# Side-chain substitutions in a nanobody against an archaeal PIN domain

The starting design is a 121-residue nanobody (VHH), modelled with all three CDR loops against a PIN domain-containing protein from Candidatus Naiadarchaeales. Every structure and outcome here is computed, and none comes from an assay.

Target sequence: MKVHKVLADTNTLIYAAQKKRDLFDDLQKYLGAFELIVLSAVKEELEKQAERAKKLKRTRSPAKIALELLRGHAKTVQYSIKGKSTDDLILDYAKKNDCLVLTNDRSLKRRLAAAGVKVVPAELFTRKFG

Starting nanobody: EVQLVESGGGTVQPGGSLRLSCEVSGTPFDVYSMGWDRQAPGKQRELVATISIFGSTTYADSVKGRFAISRDKDKNTVYLEMNNLKPEDTAVYYCDVSLVNRATFVHFRSWGQGTQVTVSS

Structure prediction before any mutation:
């Protein structure tokens, strides 16, 4: 059985946490077996948002929830290129490592398509069960 | 290797109740999504109920209001309380879990061997 590599962006992880979506179950049903990968830049963005929520003494933080779900369940990959944005890094890593990208960002989707990188459909987050 | 141990099946009269349970064990796996499928003779396997890592539940329309799913995270155990059972609920019920290997970060799905539920007079 093929194990798909799935690379997630920050906003998608936050969205799933906000909606309390069972992202891992949805991905498993769509792909079968998969490995979840998060670049260090994405994790850092989540950490910054979680810190902001803590300073405001909020009891619920989608970023904190996302980080907790990733612990032990996603491979964090240290990946940086000087002068490159998080989206640039996602594109570059996915091309080199044959990853599917999980994103709801229209601009990033367009760039991924142009580079021949497959995108996991964002409608997974709105699917109904029969 | 992961092991799923199902129990609680049996035969009851219409209107009766049963409680299914499934305990999941094995290392180095974490269980995050749990649920139950069923398959009646000559029919396709169908999803009955799920419970997410957040505790959110879903149910097939045919069982809403009659069945209740719950979990005990400390024991990696999922339960299905089945009330007001009907002959149409007769099926083999399978524990259905989503897992992650903590060493490889690979997510996959596993099913139990099934437990028979029979509703007949």
């Amino acid at each position: 059985m093929k194990v798909h590599k799935v690379l997630a962006d920050t906003n998608t992880l936050i969205y799933a946490a906000q909606k309390k979506r069972d992202l891992f179950d949805d991905l498993q049903k769509y792909l079968g077996a998969f490995e979840l990968i998060v670049l260090s830049a994405v994790k850092e963005e989540l950490e910054k948002q979680a810190e902001r929520a803590k300073k405001l003494k909020r009891t619920r933080s989608p970023a904190k929830i996302a980080l907790e779900l990733l612990r032990g369940h996603a491979k964090t990959v240290q990946y940086s290129i000087k002068g490159k944005s998080t989206d640039d890094l996602i594109l570059d890593y996915a091309k080199k490592n044959d990853c599917l990208v999980l994103t709801n960002d229209r601009s990033l989707k367009r760039r991924l398509a142009a580079a021949g990188v497959k995108v996991v459909p964002a409608e997974l987050f709105t699917r109904k069960f029969g | 290797e992961v092991q799923l141990v199902e129990s609680g099946g049996g035969t009851v009269q219409p209107g009766g109740s049963l409680r299914l349970s499934c305990e999941v064990s094995g290392t180095p796996f974490d269980v995050y999504s749990m649920g139950w499928d069923r398959q009646a003779p000559g029919k396709q396997r169908e999803l009955v109920a799920t419970i997410s890592i957040f505790g959110s539940t879903t149910y097939a329309d045919s069982v809403k209001g009659r069945f209740a799913i719950s979990r005990d995270k400390d024991k990696n155990t999922v339960y299905l309380e089945m009330n007001n059972l009907k002959p149409e609920d007769t099926a083999v019920y399978y524990c259905d879990v989503s897992l992650v290997n903590r060493a490889t970060f690979v997510h996959f799905r596993s099913w139990g061997q099934g437990t028979q539920v029979t509703v007949s007079s």

Numbering is sequential along each chain and follows no antibody scheme. CDR1 lies against target F24, D25 and H73, while CDR2 covers the target's K20–D22 loop and its helical I65 and L69. CDR3 spans target D25, Q28 and G72–K75, and pairs backbone to backbone with the target strand at F34. Each mutant is built from and compared with the incumbent, the best design so far.

## 1. Positions 53 and 104

The first mutant changes I to F at position 53 in CDR2 and T to Y at position 104 in CDR3. I53 rests on target L69, while T104 only grazes target E35. The mutant underperforms the starting design by a wide margin in silico. No reliable pose emerges, so crowding by either new ring is only a conjecture.

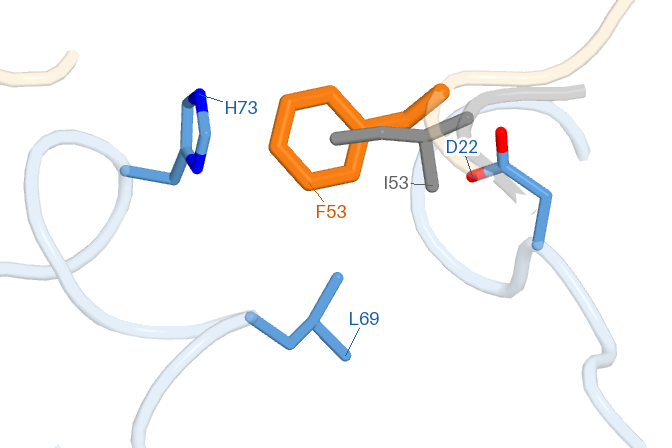
I to F at position 53 near target D22, L69 and H73, with the old side chain gray, the new one orange and the target's residues blue. Throughout, dashed lines are the polar contacts of just the one model drawn; the description keeps to bonds found in a majority of the models.

## 2. Positions 98 and 105

Two CDR3 residues change, S to Y at position 98 and F to K at position 105. S98 hydrogen-bonds to target D25, and F105 lies along target G72–K75. The pair is predicted to diminish binding sharply. Y98 touches target D25 and Q28 without the hydrogen bond, and K105 misses target H73. Losing the bond to the carboxylate may be the greater cost.

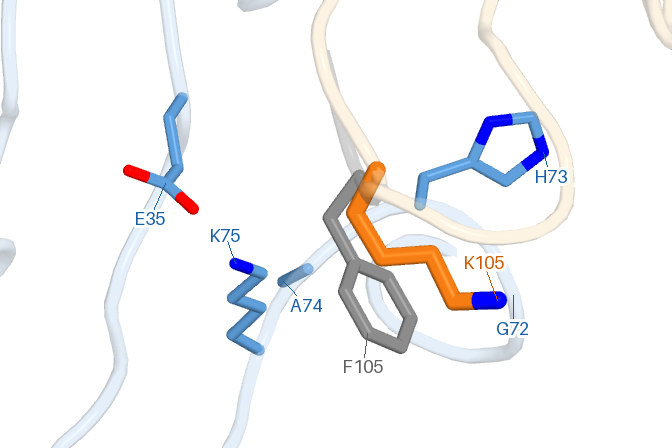
F to K at position 105, with target E35 and G72–K75.

## 3. Positions 98 and 105

The same residues, facing target D25 and G72–K75, now change from S to N at position 98 and F to R at position 105. This mutant outperforms the starting design in silico and becomes the incumbent. N98 keeps the hydrogen bond and also reaches target Q28, while R105 covers the same stretch as the phenylalanine. Nanobody D30 loses its bond to target H73. Asparagine plausibly suits position 98 by adding reach while remaining a donor.

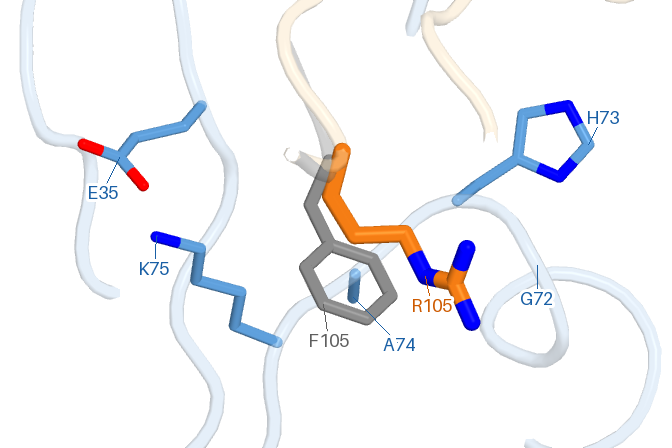
F to R at position 105, with target E35 and G72–K75.

## 4. Positions 98 and 105

N to G at position 98 and R to G at position 105 remove the side chains that meet target D25, Q28 and G72–K75. Affinity is expected to be greatly reduced. The mutant has no dependable pose, perhaps because two glycines both strip away contacts and loosen CDR3.

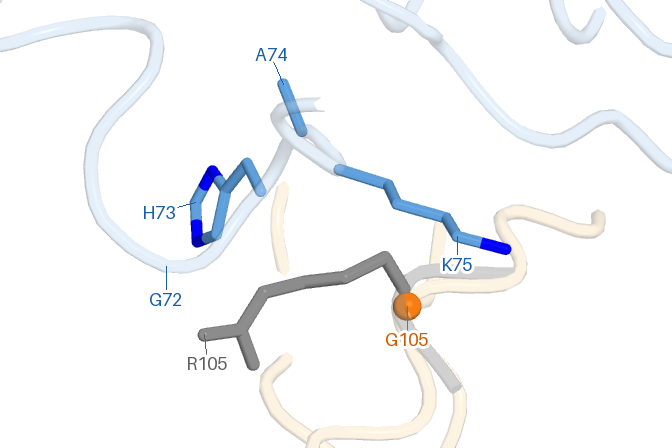
R to G at position 105, with target G72–K75.

## 5. Positions 30 and 56

D to S at position 30 in CDR1 accompanies S to R at position 56 in CDR2. Neither old residue holds a steady target contact in the incumbent. The substitutions are predicted to boost binding, and both are carried forward. R56 forms a salt bridge with target D22 and hydrogen-bonds to the target K20 backbone, while nanobody S52 gains a bond to D22. S30 makes no lasting contact, so the arginine is the likelier contributor, though it is not tested alone.

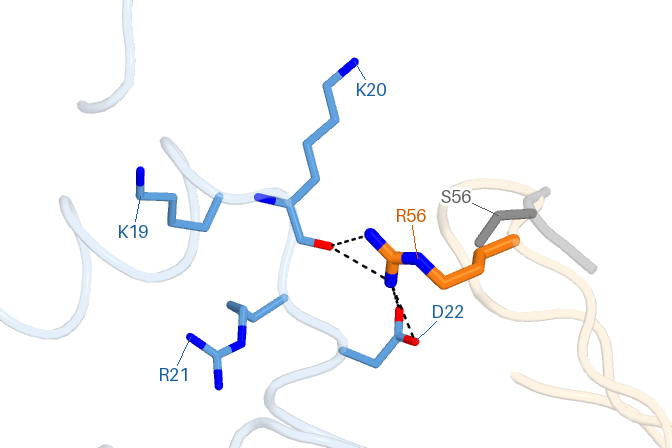
S to R at position 56, with target K19–D22.

## 6. Positions 58 and 105

This mutant changes T to E at position 58 in CDR2 and R to T at position 105. T58 now has no steady contact, whereas R105 touches target G72, A74 and K75 and bonds to the A74 backbone. Predicted binding is essentially unchanged, and the incumbent stays. T105 touches only target A74, and E58 meets target F129. Either the arginine is dispensable or the new contact offsets its loss.

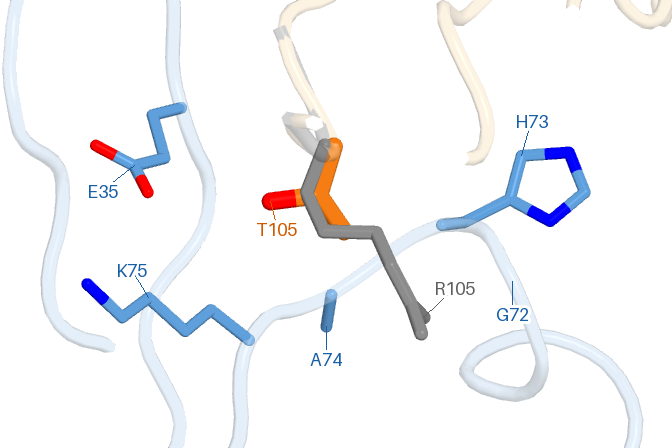
R to T at position 105, with target E35 and G72–K75.

## 7. Positions 98 and 106

N to G at position 98 is paired with V to R at position 106, also in CDR3. N98 engages target D25 and Q28, and V106 sits on target V3. In silico, the mutant badly underperforms. R106 adds a salt bridge to target E35, but G98 loses its contacts and nanobody R56 loses both of its bonds. The new bridge apparently cannot cover these losses.

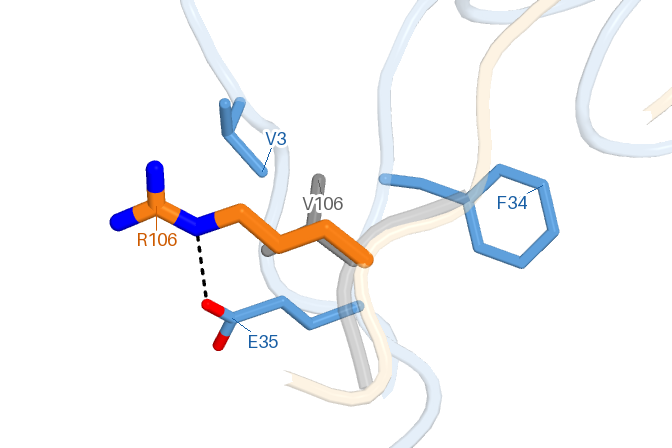
V to R at position 106, with target V3, F34 and E35.

## 8. Positions 105 and 109

Within CDR3, R to E at position 105 and R to N at position 109 replace arginines lying against target G72, A74 and K75, and target Q28, respectively. The combination is expected to reduce affinity substantially. N109 still touches Q28, while E105 retains only K75. Since threonine is tolerated at 105 in mutant 6, lost contact is an incomplete explanation; an acid may be poorly suited beside backbone carbonyls, or R109 may matter.

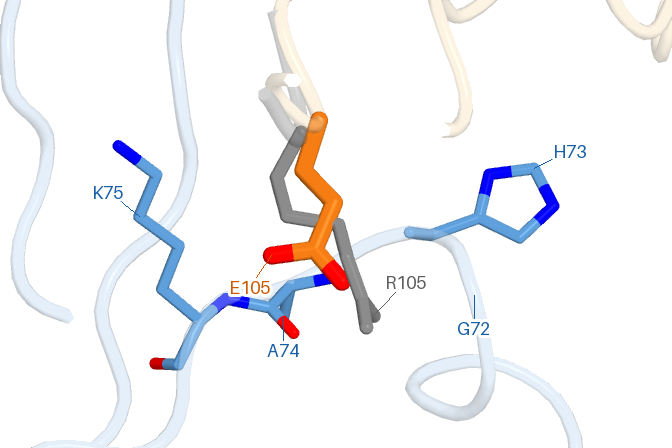
R to E at position 105, with target G72–K75.

## 9. Positions 33 and 59

Here the substitutions are S to P at position 33 in CDR1 and Y to F at position 59 in CDR2. In the incumbent, S33 hydrogen-bonds to target D25 and Y59 has no steady contact. Binding is predicted to diminish markedly. P33 touches D25 but cannot donate a hydrogen bond, and F59 makes no lasting contact. Nanobody S52 and R56 also lose their bonds, suggesting that the disturbance spreads to CDR2.

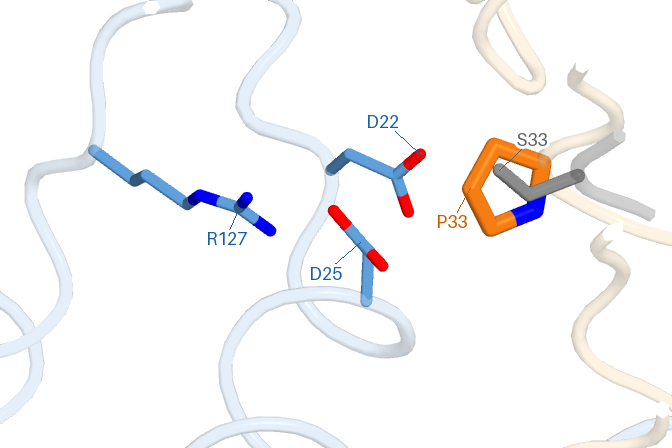
S to P at position 33, with target D22, D25 and R127.

## 10. Positions 32 and 100

Y to R at position 32 in CDR1 comes with V to I at position 100 in CDR3. Both old residues touch target H73, and Y32 also rests on target F24. The mutant underperforms heavily in silico. Those contacts persist, and R32 adds a hydrogen bond to H73 and a salt bridge to target D22. However, nanobody S52 and R56 lose their bonds, so R32 may be competing with them for one carboxylate.

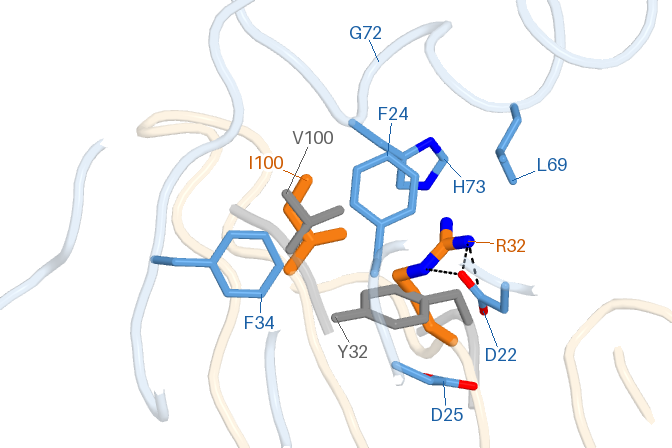
Y to R at position 32 and V to I at position 100, with target D22, F24, D25 and H73.

## 11. Positions 54 and 100

This mutant carries F to Y at position 54 in CDR2 and V to D at position 100. F54 lies against target K20, R21 and L69, and V100 against target H73. A large reduction in affinity is expected. Y54 loses R21, D100 hydrogen-bonds to H73, and the nanobody's R56 salt bridge disappears. Burying a charge in place of valine may cost more than the new bond returns, although the tyrosine could also contribute.

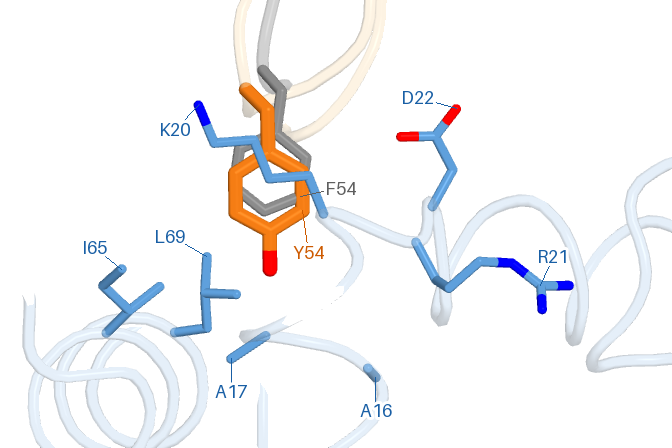
F to Y at position 54, with target K20, R21, I65 and L69.

## 12. Positions 98 and 105

N to S at position 98 and R to F at position 105 restore the original residues opposite target D25 and Q28, and target G72, A74 and K75. The reversion underperforms the incumbent in silico. S98 keeps the D25 bond but misses Q28, while F105 covers G72–K75 without bonding to the A74 backbone. This agrees with mutant 3, again without separating the two positions.

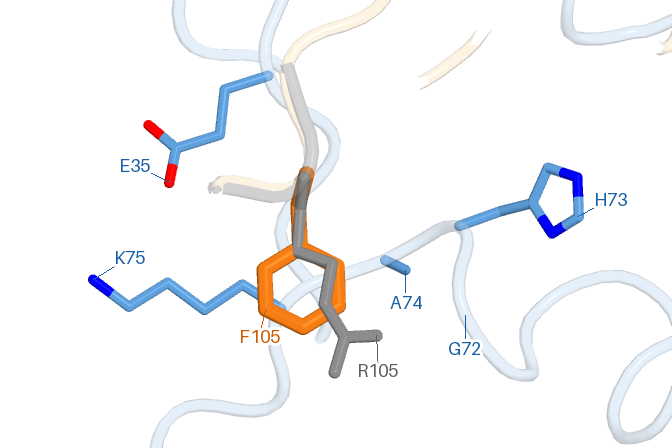
R to F at position 105, with target E35 and G72–K75.

## 13. Positions 56 and 100

R to I at position 56 joins V to A at position 100. R56 bonds to target K20 and D22, and V100 touches target H73. Together they are predicted to diminish binding severely. I56 merely leans on K20, A100 just brushes target G72 and H73, and nanobody S52 loses its bond to D22. Weakening two separate patches probably accounts for the result.

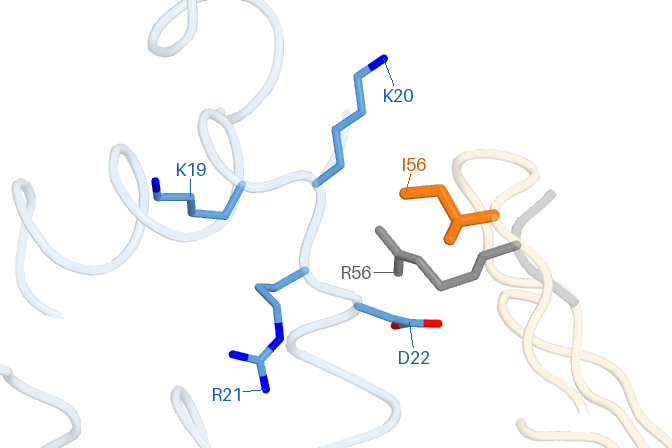
R to I at position 56, with target K19–D22.

## 14. Positions 98 and 109

N to G at position 98 is combined with R to H at position 109. Both old residues touch target Q28, and N98 also bonds to target D25. The mutant is expected to reduce affinity steeply. H109 gains a hydrogen bond to Q28, but G98 has no steady contact, and the nanobody loses the R56 salt bridge and the H107 bond to target H73. All three mutants containing G98 fare poorly, which suggests that this position needs a side chain.

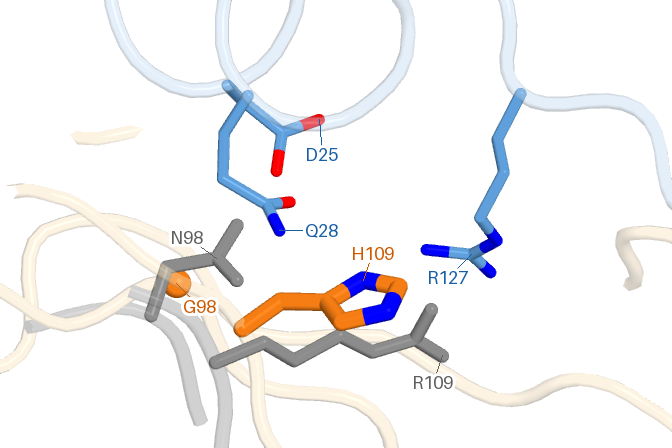
R to H at position 109 and N to G at position 98, with target D25, Q28 and R127.

## 15. Positions 28 and 54

The substitutions are P to D at position 28 in CDR1 and F to W at position 54. P28 has no steady contact, while F54 meets target K20, R21 and L69. The pair is expected to enhance affinity, and this mutant becomes the incumbent. W54 hydrogen-bonds to the backbone of target K20 and R21 and lies against target K20, I65 and L69. The indole's broad face and NH donor seem to suit this junction of loop and helix. D28 makes no lasting contact, though an indirect contribution remains possible.

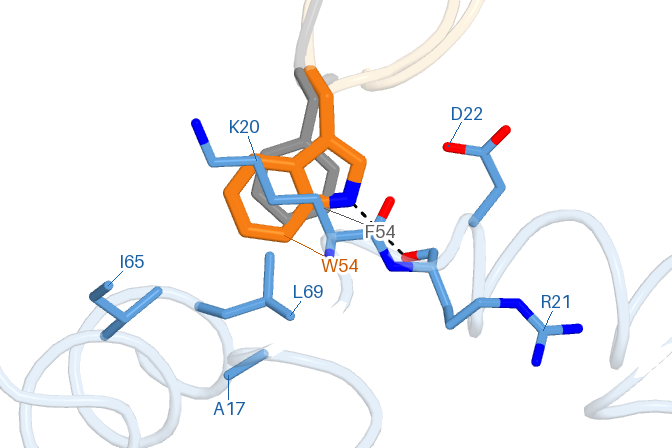
F to W at position 54, with target K20, R21, I65 and L69.

## 16. Positions 33 and 107

S to L at position 33 accompanies H to F at position 107 in CDR3. S33 bonds to target D25. H107 nestles among target F24, F34 and H73, pairing its backbone with F34 and bonding to the H73 backbone. In silico, the mutant underperforms drastically. No trustworthy pose is found, possibly because neither new side chain can form hydrogen bonds.

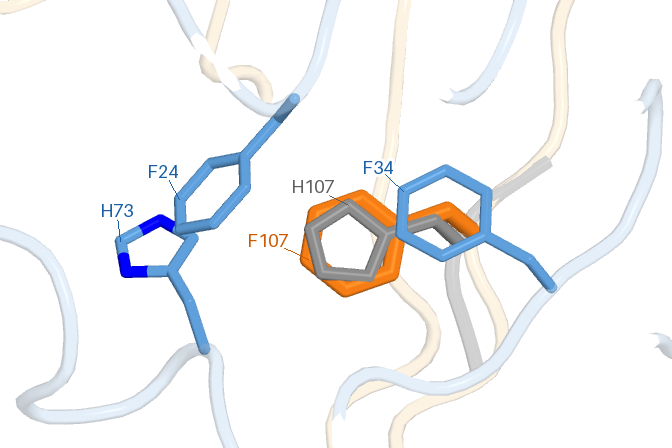
H to F at position 107, with target F24, F34 and H73.

## 17. Positions 32 and 56

Y to Q at position 32 is made with R to S at position 56. Y32 rests on target F24 and H73, and R56 bonds to target K20 and D22. Binding is predicted to diminish greatly. Q32 hydrogen-bonds to H73 but leaves F24, S56 has no steady contact, and nanobody S52 and W54 each lose a bond. The loss of both aromatic packing and the CDR2 polar network is the probable cause.

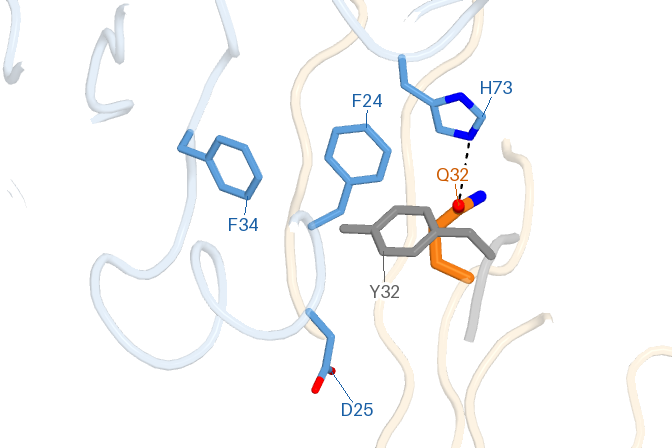
Y to Q at position 32, with target F24, D25, F34 and H73.

## The best design and what the target favors

Mutant 15 is the best design, far outperforming the start in silico with a confidently modelled interface. It carries D28, S30, W54, R56, N98 and R105.

Final nanobody: EVQLVESGGGTVQPGGSLRLSCEVSGTDFSVYSMGWDRQAPGKQRELVATISIWGRTTYADSVKGRFAISRDKDKNTVYLEMNNLKPEDTAVYYCDVNLVNRATRVHFRSWGQGTQVTVSS

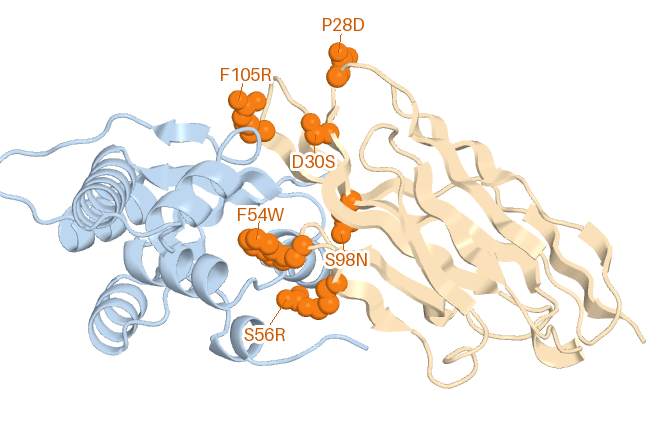
The final complex, with the target pale blue, the nanobody pale orange and the side chains that differ from the start as orange spheres.

The predictions favor a nanobody that satisfies two target carboxylates: D22 through S52 and R56, and D25 through the compact donors S33 and N98. They favor tryptophan at position 54, combining backbone hydrogen bonds with packing on target I65 and L69. Around target F24 and H73, they favor keeping aromatic Y32, nonpolar V100 and the hydrogen-bonding H107. Position 105 appears more permissive, with arginine retained and threonine tolerated in one pairing.

Because substitutions come in pairs, the cautions are inferences. The predictions disfavor glycine or tyrosine at 98, nonpolar residues at 33, loss of arginine at 56, and acids at 100 or 105. They also disfavor gaining a polar contact at the expense of the existing bonds to target D22 and D25.